Scientist: The target is a bacterial transcriptional regulator of the TetR family: MSTIDSSSSMAGQRGPTEHGVRDQIVDAAREHFSRFGYGKTTVADLAKAIGFSKAYIYKFFDSKQAIGQAICTQTLEQVFAGGTAGLVEGKSASDKLRRFFNGIVTASAELFFEDKMLYDIAAHAAEERWPSVIAYMERAEETLKAIILAGREAGEFERKTPIDETCEAILLAMQSFMNPLMLKHNLEGLPEDPAKVINLVLRSLAP

The starting binder is a nanobody: EVQLVESGGGLVQAGGSLRLSCVASGITFKGGWLAWYRQPPGNERDWVATILNDHTRYADSVKGRFTVSRDNAKNTLYLQMNSLEPEDTATYYCWDMTDDIWGQGTLVTVSS

This is the structural model for those sequences.
Amino acid sequence: MSTIDSSSSMAGQRGPTEHGVRDQIVDAAREHFSRFGYGKTTVADLAKAIGFSKAYIYKFFDSKQAIGQAICTQTLEQVFAGGTAGLVEGKSASDKLRRFFNGIVTASAELFFEDKMLYDIAAHAAEERWPSVIAYMERAEETLKAIILAGREAGEFERKTPIDETCEAILLAMQSFMNPLMLKHNLEGLPEDPAKVINLVLRSLAP
Amino acid sequence: EVQLVESGGGLVQAGGSLRLSCVASGITFKGGWLAWYRQPPGNERDWVATILNDHTRYADSVKGRFTVSRDNAKNTLYLQMNSLEPEDTATYYCWDMTDDIWGQGTLVTVSS
């Protein structure tokens, strides 16, 4: 059995692995969607771009949406990483909460200005409630919950409101800025409007 | 320990120019939002300009006259102010959204 070295793997093996081919398809699709748009691209277009048959692409992905889903997952992972990058520098739970949401907003705005077509995939995914968007929001909720619980333990935040209700309310308050479908309609208020909402949230958390 | 320090303010004649600087110490300016605000004497603080990477936005009152820029190697935010008017008289502040830090301000006075 031989594999093709499709990247930096130097084990002396030749030939692609299934992960290597799948990644190759996703990378080509990401590039193509960036240039031409998700809605205008077919699986046939992707097959031509990378030199595969449609049948071979369908071996790895059930649909165009499955490919879009993989790209959207990667894109939202980068946005989420923007939210978590500054957490270690947070001096308090309040500071961590501010840094988390500011990081998400910043990474999302950067995506909009630098790669509008990828931003549009994320917005489409949000409108259609794709699993990648659901997972992104779930990770955001878990991160927020950890911050709130730490703040409650430190005596920094109130403990009267049930934790799940608190986190759900905060995420609802931030929807205009965290949800790719909504952020594009709020760009003129950046960065001030998220800061206003974050400040209101922090006041509501006071013990 | 962490602070933003504005400089470059002073007295200038109407029609003149000034360049403001905001230098960060104790932090490195990150890839986040940076902004200039101003507070005219006896008034509230007003937004002037914002920069995120290469994307800039300006208040209508300064559009075409002011230019915001950043130099990451010098850890510095700039505001180039041209065609100054008496209405531009204010204390100018820089803001770093990532760390939510304000500078102490630099006074600009534009005389007719």

Colleague: Every structure and outcome here comes from computing and comparing predicted interfaces, not from measurement.

Scientist: What happens with R57K in CDR2, plus T98L and D100E in CDR3?

Colleague: That is a predicted loss against the starting design. Binder Lys57 keeps arginine's hydrogen bonds to the backbone of target Glu188 and Leu190 and adds a salt bridge to Glu192. Binder Leu98 only grazes the surface. Binder Glu100 gains a hydrogen bond to target Asn102, but loses the salt bridge to target Arg98 and sits near the like-charged Asp95. Binder Asn53 also loses its hydrogen bond to target Glu110. These costs may outweigh the additions.

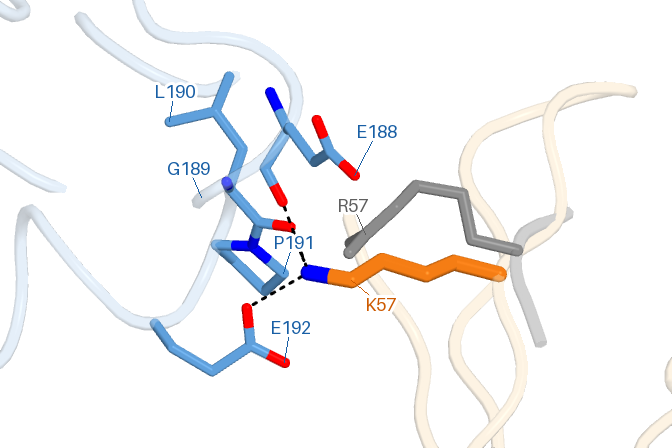
R57K near target Glu188, Leu190 and Glu192, with the old side chain gray, the new one orange and target residues blue. These views use one predicted model apiece and draw its polar contacts as dashes; a bond that most other predictions lack is treated as absent in the text.

Scientist: And D99I alone, in CDR3?

Colleague: It is predicted to diminish binding sharply. Binder Asp99 forms a salt bridge with target Arg99 and lies near target Glu89. With isoleucine, the nanobody cannot be placed reliably. A purely hydrophobic side chain may be unsuited to these charged surroundings.

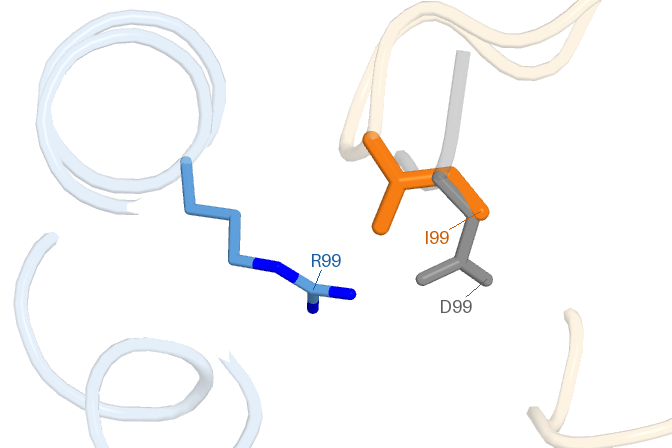
D99I beside target Arg99.

Scientist: What about M97F with D100E, both in CDR3?

Colleague: A large predicted loss. In the starting design, Met97 rests against target Asn102 and Pro191, with a backbone hydrogen bond to Asn102, while Asp100 pairs with target Arg98. The variant has no dependable binding geometry, so its contacts cannot tell us why it suffers.

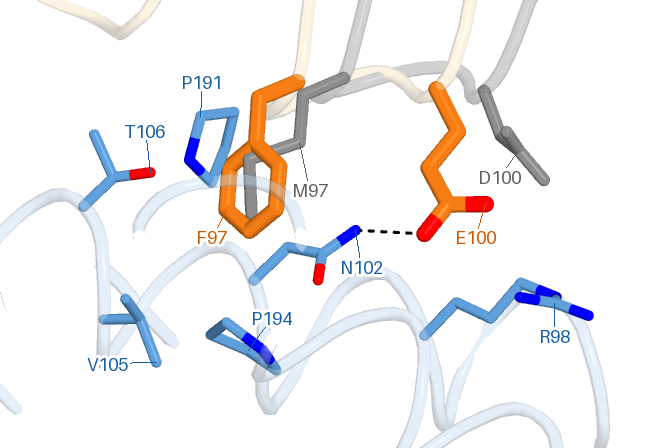
M97F and D100E with target Arg98, Asn102 and Pro191.

Scientist: How does G32S in CDR1 fare alongside T98G and D100N?

Colleague: Together they are predicted to diminish binding. Binder positions 32 and 98 make only glancing contact before and after. Neutral Asn100 gives up aspartate's salt bridge and packing with target Arg98, a plausible cost even though binder Trp33 gains contact with target Ala109.

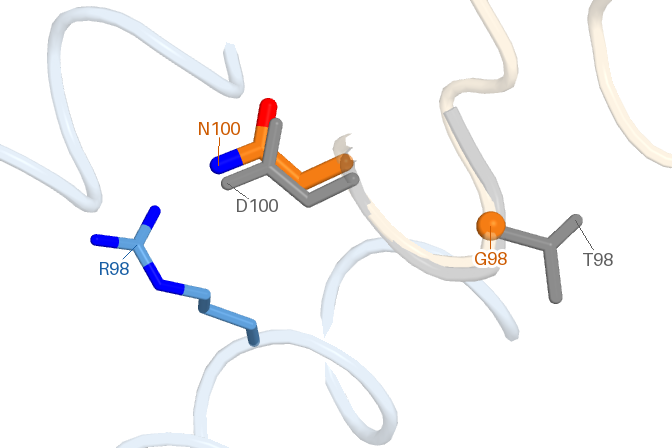
D100N and T98G with target Arg98.

Scientist: What does R57S do by itself?

Colleague: It brings a large predicted loss, leaving the binder's placement uncertain. Serine is probably too short to reach the backbone of target Glu188 and Leu190, whereas arginine carries its hydrogen bond donors on a long, positively charged arm.

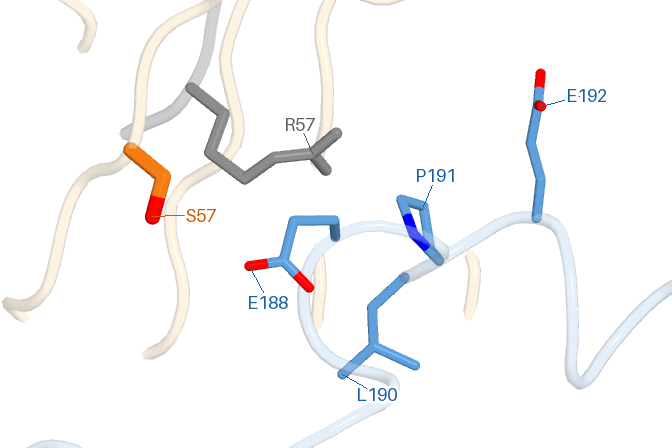
R57S near target Glu188, Leu190 and Glu192.

Scientist: Suppose R57L comes with W95Y and T98I in CDR3.

Colleague: Predicted binding falls steeply, and no reliable complex emerges. Leucine's side chain cannot donate the hydrogen bonds that binder Arg57 makes, and tyrosine may not reproduce the packing of binder Trp95 against target Pro191. The mutations' separate effects are unresolved.

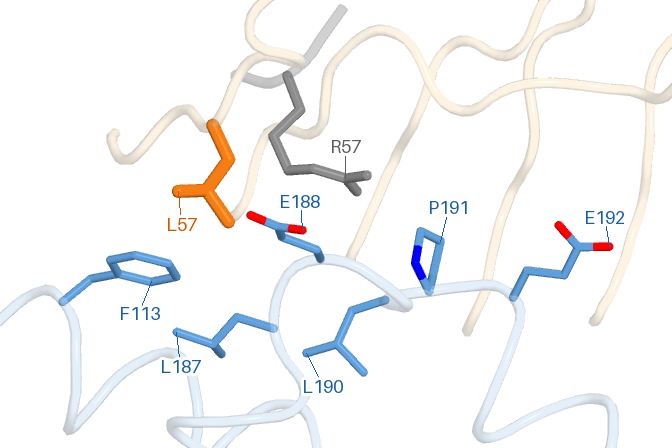
R57L with target Phe113, Glu188 and Leu190.

Scientist: And T50I, N53L and R57Y, all in CDR2?

Colleague: The predicted loss is large, with no trustworthy placement. Originally, binder Thr50 lies against target Pro191, and binder Asn53 hydrogen bonds to target Glu110 and Glu114. Leucine cannot serve those carboxylates, and tyrosine lacks arginine's charge, so the loop may lose too much polar anchoring.

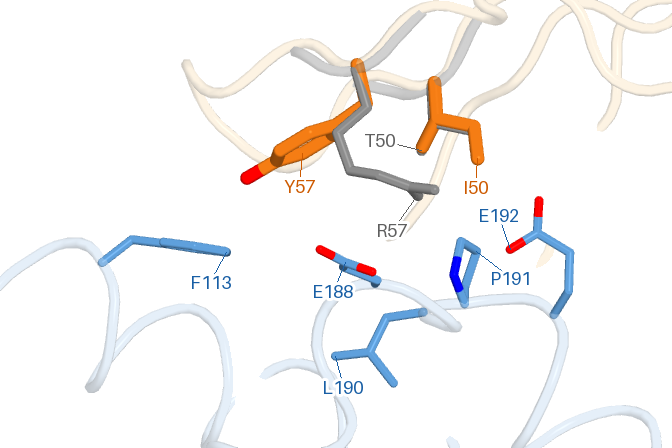
R57Y and T50I, with the variant laid onto the earlier design's pose, near target Glu188, Leu190 and Pro191.

Scientist: What is the effect of D100P?

Colleague: It is predicted to diminish binding greatly, and the bound arrangement becomes unclear. Proline removes the charge facing target Arg98 and restricts the backbone, which may distort CDR3.

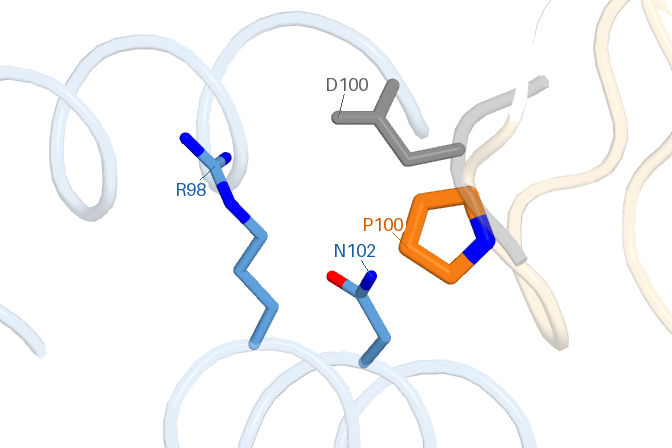
D100P beside target Arg98 and Asn102.

Scientist: How about W33T in CDR1, with H55F and R57S in CDR2?

Colleague: A large predicted loss, so the starting design remains the best design so far. There, Trp33 covers target Thr106, Leu190 and Pro191, and His55 meets target Phe113. The variant cannot be positioned with confidence, but R57S alone already does that, so we learn little about the other mutations.

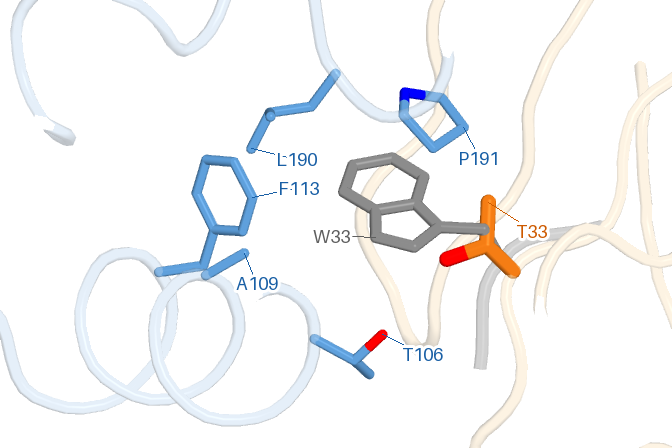
W33T, with the variant laid onto the earlier design's pose, near target Thr106, Leu190 and Pro191.

Scientist: What comes of combining R57K, M97F and T98L?

Colleague: A predicted gain, making this the best design so far, and all three mutations carry forward. Binder Lys57 preserves the hydrogen bonds to the target backbone. Phe97 keeps methionine's contacts and extends to target Val105 and Ala195, while Leu98 settles against target Asn102. Binder Trp33 picks up target Ala109 and Trp95 picks up Ala195, although Thr50 leaves Pro191.

Broader hydrophobic packing plausibly explains the gain. Yet each of these mutations also appears in an earlier losing variant, so their context seems to matter.

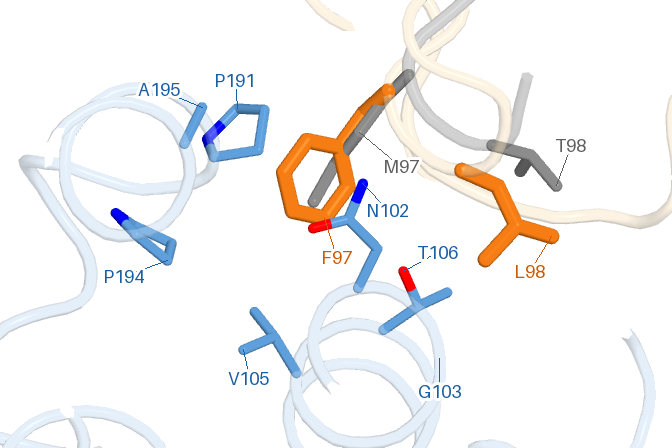
M97F and T98L with target Asn102, Val105, Pro191 and Ala195.

Scientist: On that design, what do D99T and D100E do?

Colleague: They are predicted to boost binding, and both join the best design so far. Binder Glu100 holds the salt bridge to target Arg98, adds hydrogen bonds to Asn102 and Asn199, and contacts Ala195. Binder Thr99 gives up the salt bridge to target Arg99 but removes a negative charge near target Glu89. Elsewhere, binder Thr50, Phe97 and Leu98 gain packing with target Pro191, Pro194 and Arg99, respectively, while binder Lys30 loses its salt bridge to Glu89.

Glutamate's extra reach may help here. Given the earlier losses involving D100E, any benefit probably depends on its neighbors.

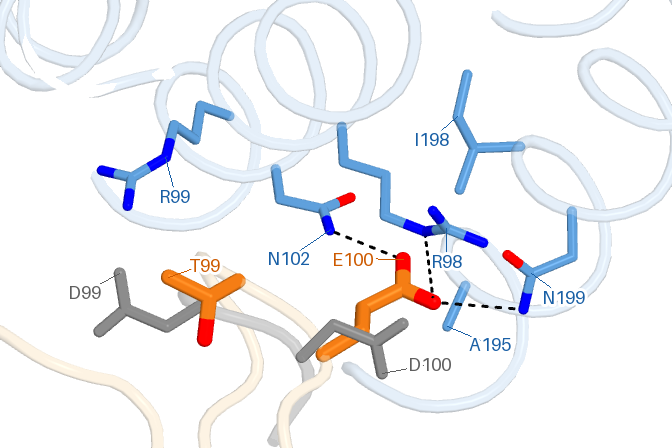
D100E and D99T with target Arg98, Arg99, Asn102 and Asn199.

Scientist: What about L52P in CDR2?

Colleague: The variant shows a large predicted loss and no credible bound position. Binder Leu52 lies against Ala109, Glu110 and Phe113 on a target helix. Proline probably covers less of that patch and may also reshape the loop.

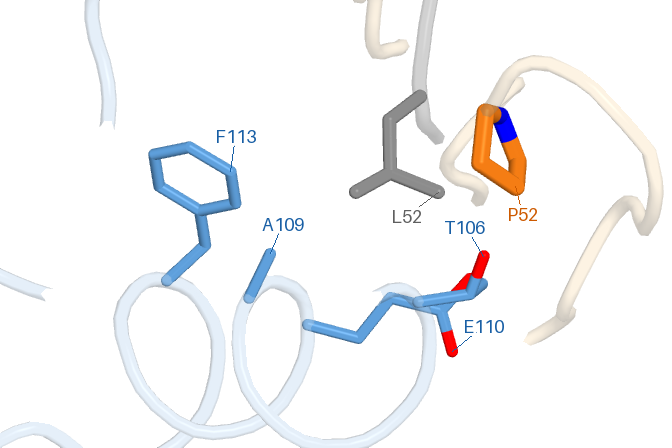
L52P facing target Ala109, Glu110 and Phe113.

Scientist: And W33F, L98Y and E100M together?

Colleague: Predicted binding is essentially unchanged, so they are not kept. Binder Phe33 retains target Ala109, Leu190 and Pro191 but loses Val105 and Thr106, and binder Thr50 again leaves Pro191. Tyr98 adds contact with target Gly103 and a backbone hydrogen bond to Asn102. Met100 loses glutamate's polar bonds but lies against target Arg98, Ala195 and Ile198. The new contacts may offset the missing ones, so that salt bridge appears dispensable in this combination.

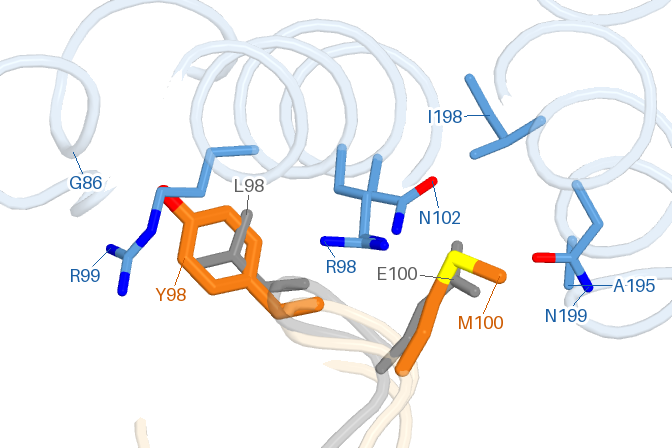
E100M and L98Y with target Arg98, Arg99, Asn102 and Ile198.

Scientist: How do L98E and T99Q fare in CDR3?

Colleague: They are predicted to diminish binding severely, with no convincing complex. Binder Leu98 rests against target Arg99 and Asn102, while Thr99 makes little contact. Glutamate might seem a natural partner for that arginine, but the spot may favor uncharged packing. Glutamine's part cannot be separated out.

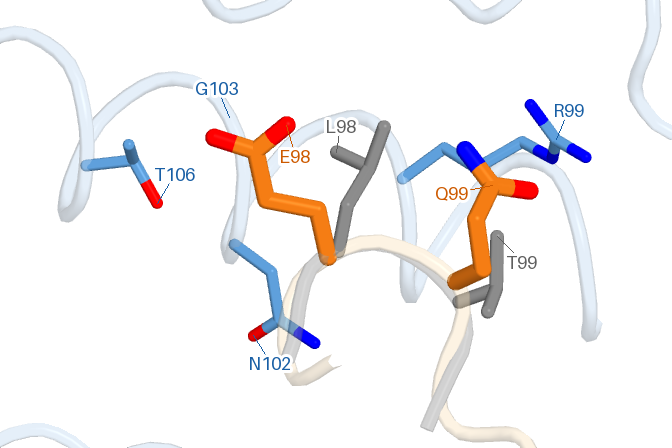
L98E and T99Q, with the variant laid onto the earlier design's pose, near target Arg99 and Asn102.

Scientist: What happens with L52D?

Colleague: A large predicted loss, and the nanobody's position is unresolved. Aspartate would put a negative charge beside target Glu110 and withdraw nonpolar contact from Ala109 and Phe113. Together with L52P, this suggests that leucine's shape and hydrophobicity both matter.

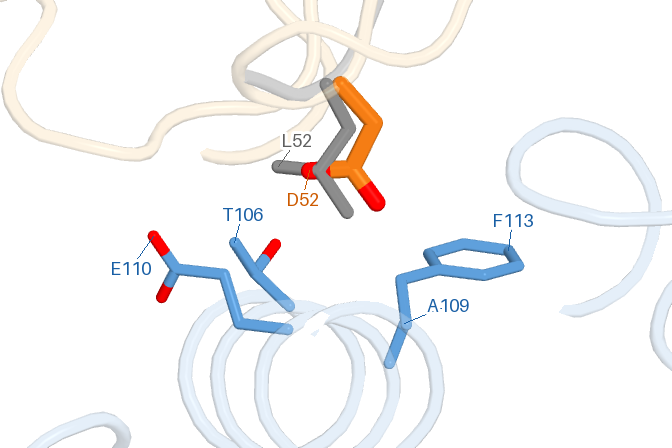
L52D, with the variant laid onto the earlier design's pose, near target Ala109, Glu110 and Phe113.

Scientist: And W33M alone, in CDR1?

Colleague: It is predicted to boost binding and is carried into the best design so far. Binder Met33 keeps contact with target Thr106, Leu190 and Pro191 but drops Val105 and Ala109, and binder Phe97 loses target Ala195. The contacts do not explain the gain, though a flexible side chain might fit more comfortably than a bulky ring.

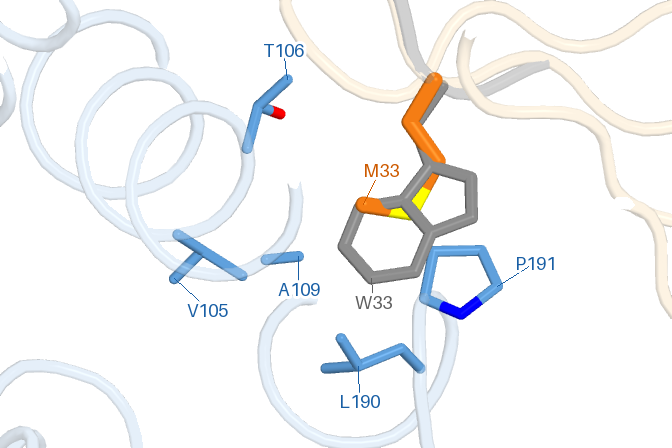
W33M with target Thr106, Leu190 and Pro191.

Scientist: What do W95F and F97S do in CDR3?

Colleague: They give a large predicted loss. Beforehand, binder Trp95 and Phe97 both meet target Pro191, and between them reach Asn102, Val105, Pro194 and Ala195. In the variant the nanobody shifts, and both new residues meet target Phe113 instead. Binder Thr50 loses Pro191, and Lys57 loses its hydrogen bonds to the target backbone. Shrinking both side chains probably removes packing that holds the binder in place.

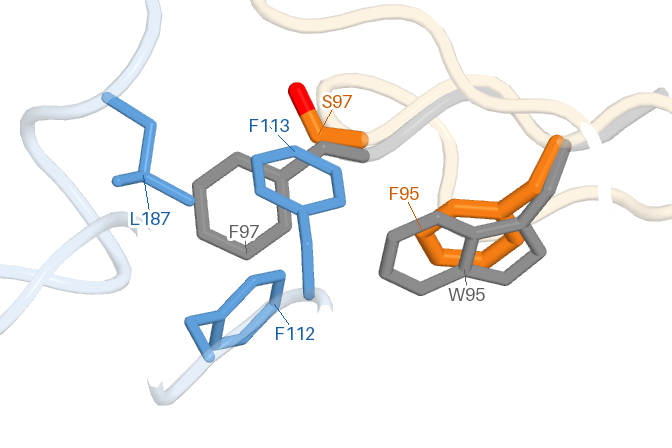
F97S and W95F, with the old binder laid onto the new pose, near target Phe112, Phe113 and Leu187.

Scientist: Which design is best overall?

Colleague: The one carrying W33M, R57K, M97F, T98L, D99T and D100E. It shows a large predicted gain over the start, and its interface is modelled with confidence.

Its sequence is: EVQLVESGGGLVQAGGSLRLSCVASGITFKGGMLAWYRQPPGNERDWVATILNDHTKYADSVKGRFTVSRDNAKNTLYLQMNSLEPEDTATYYCWDFLTEIWGQGTLVTVSS

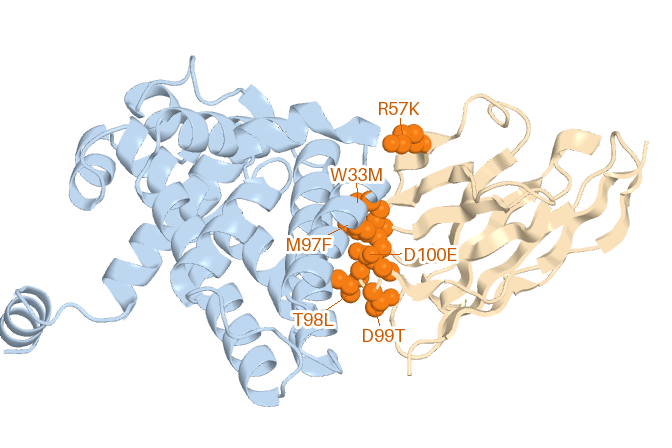
The whole final complex, with the target pale blue, the binder pale orange and side chains that differ from the start as orange spheres.

Scientist: So what does this target want from a binder?

Colleague: The predictions favor hydrophobic packing around target Pro191, supplied by methionine at binder position 33 and large aromatics at 95 and 97, with Thr50 alongside. They favor binder Leu52 against target Ala109 and Phe113, with His55 nearby, and an uncharged residue such as leucine at binder position 98.

Around that core, they favor polar anchors. Binder position 57 suits lysine or arginine, long enough to reach the backbone of target Glu188 and Leu190. Binder Asn53 serves target Glu110 and Glu114, and framework Tyr37 and Trp47 meet target Glu192. With Phe97, Leu98 and Thr99 beside it, binder Glu100 reaches target Arg98, Asn102 and Asn199, though methionine is tolerated there in one combination.

The predictions disfavor proline at binder position 52 or 100, aspartate at 52, serine at 57 and isoleucine at 99. From combined mutations only, they also argue against leucine or tyrosine at 57, glutamate at 98 with glutamine at 99, and shrinking 95 and 97 together.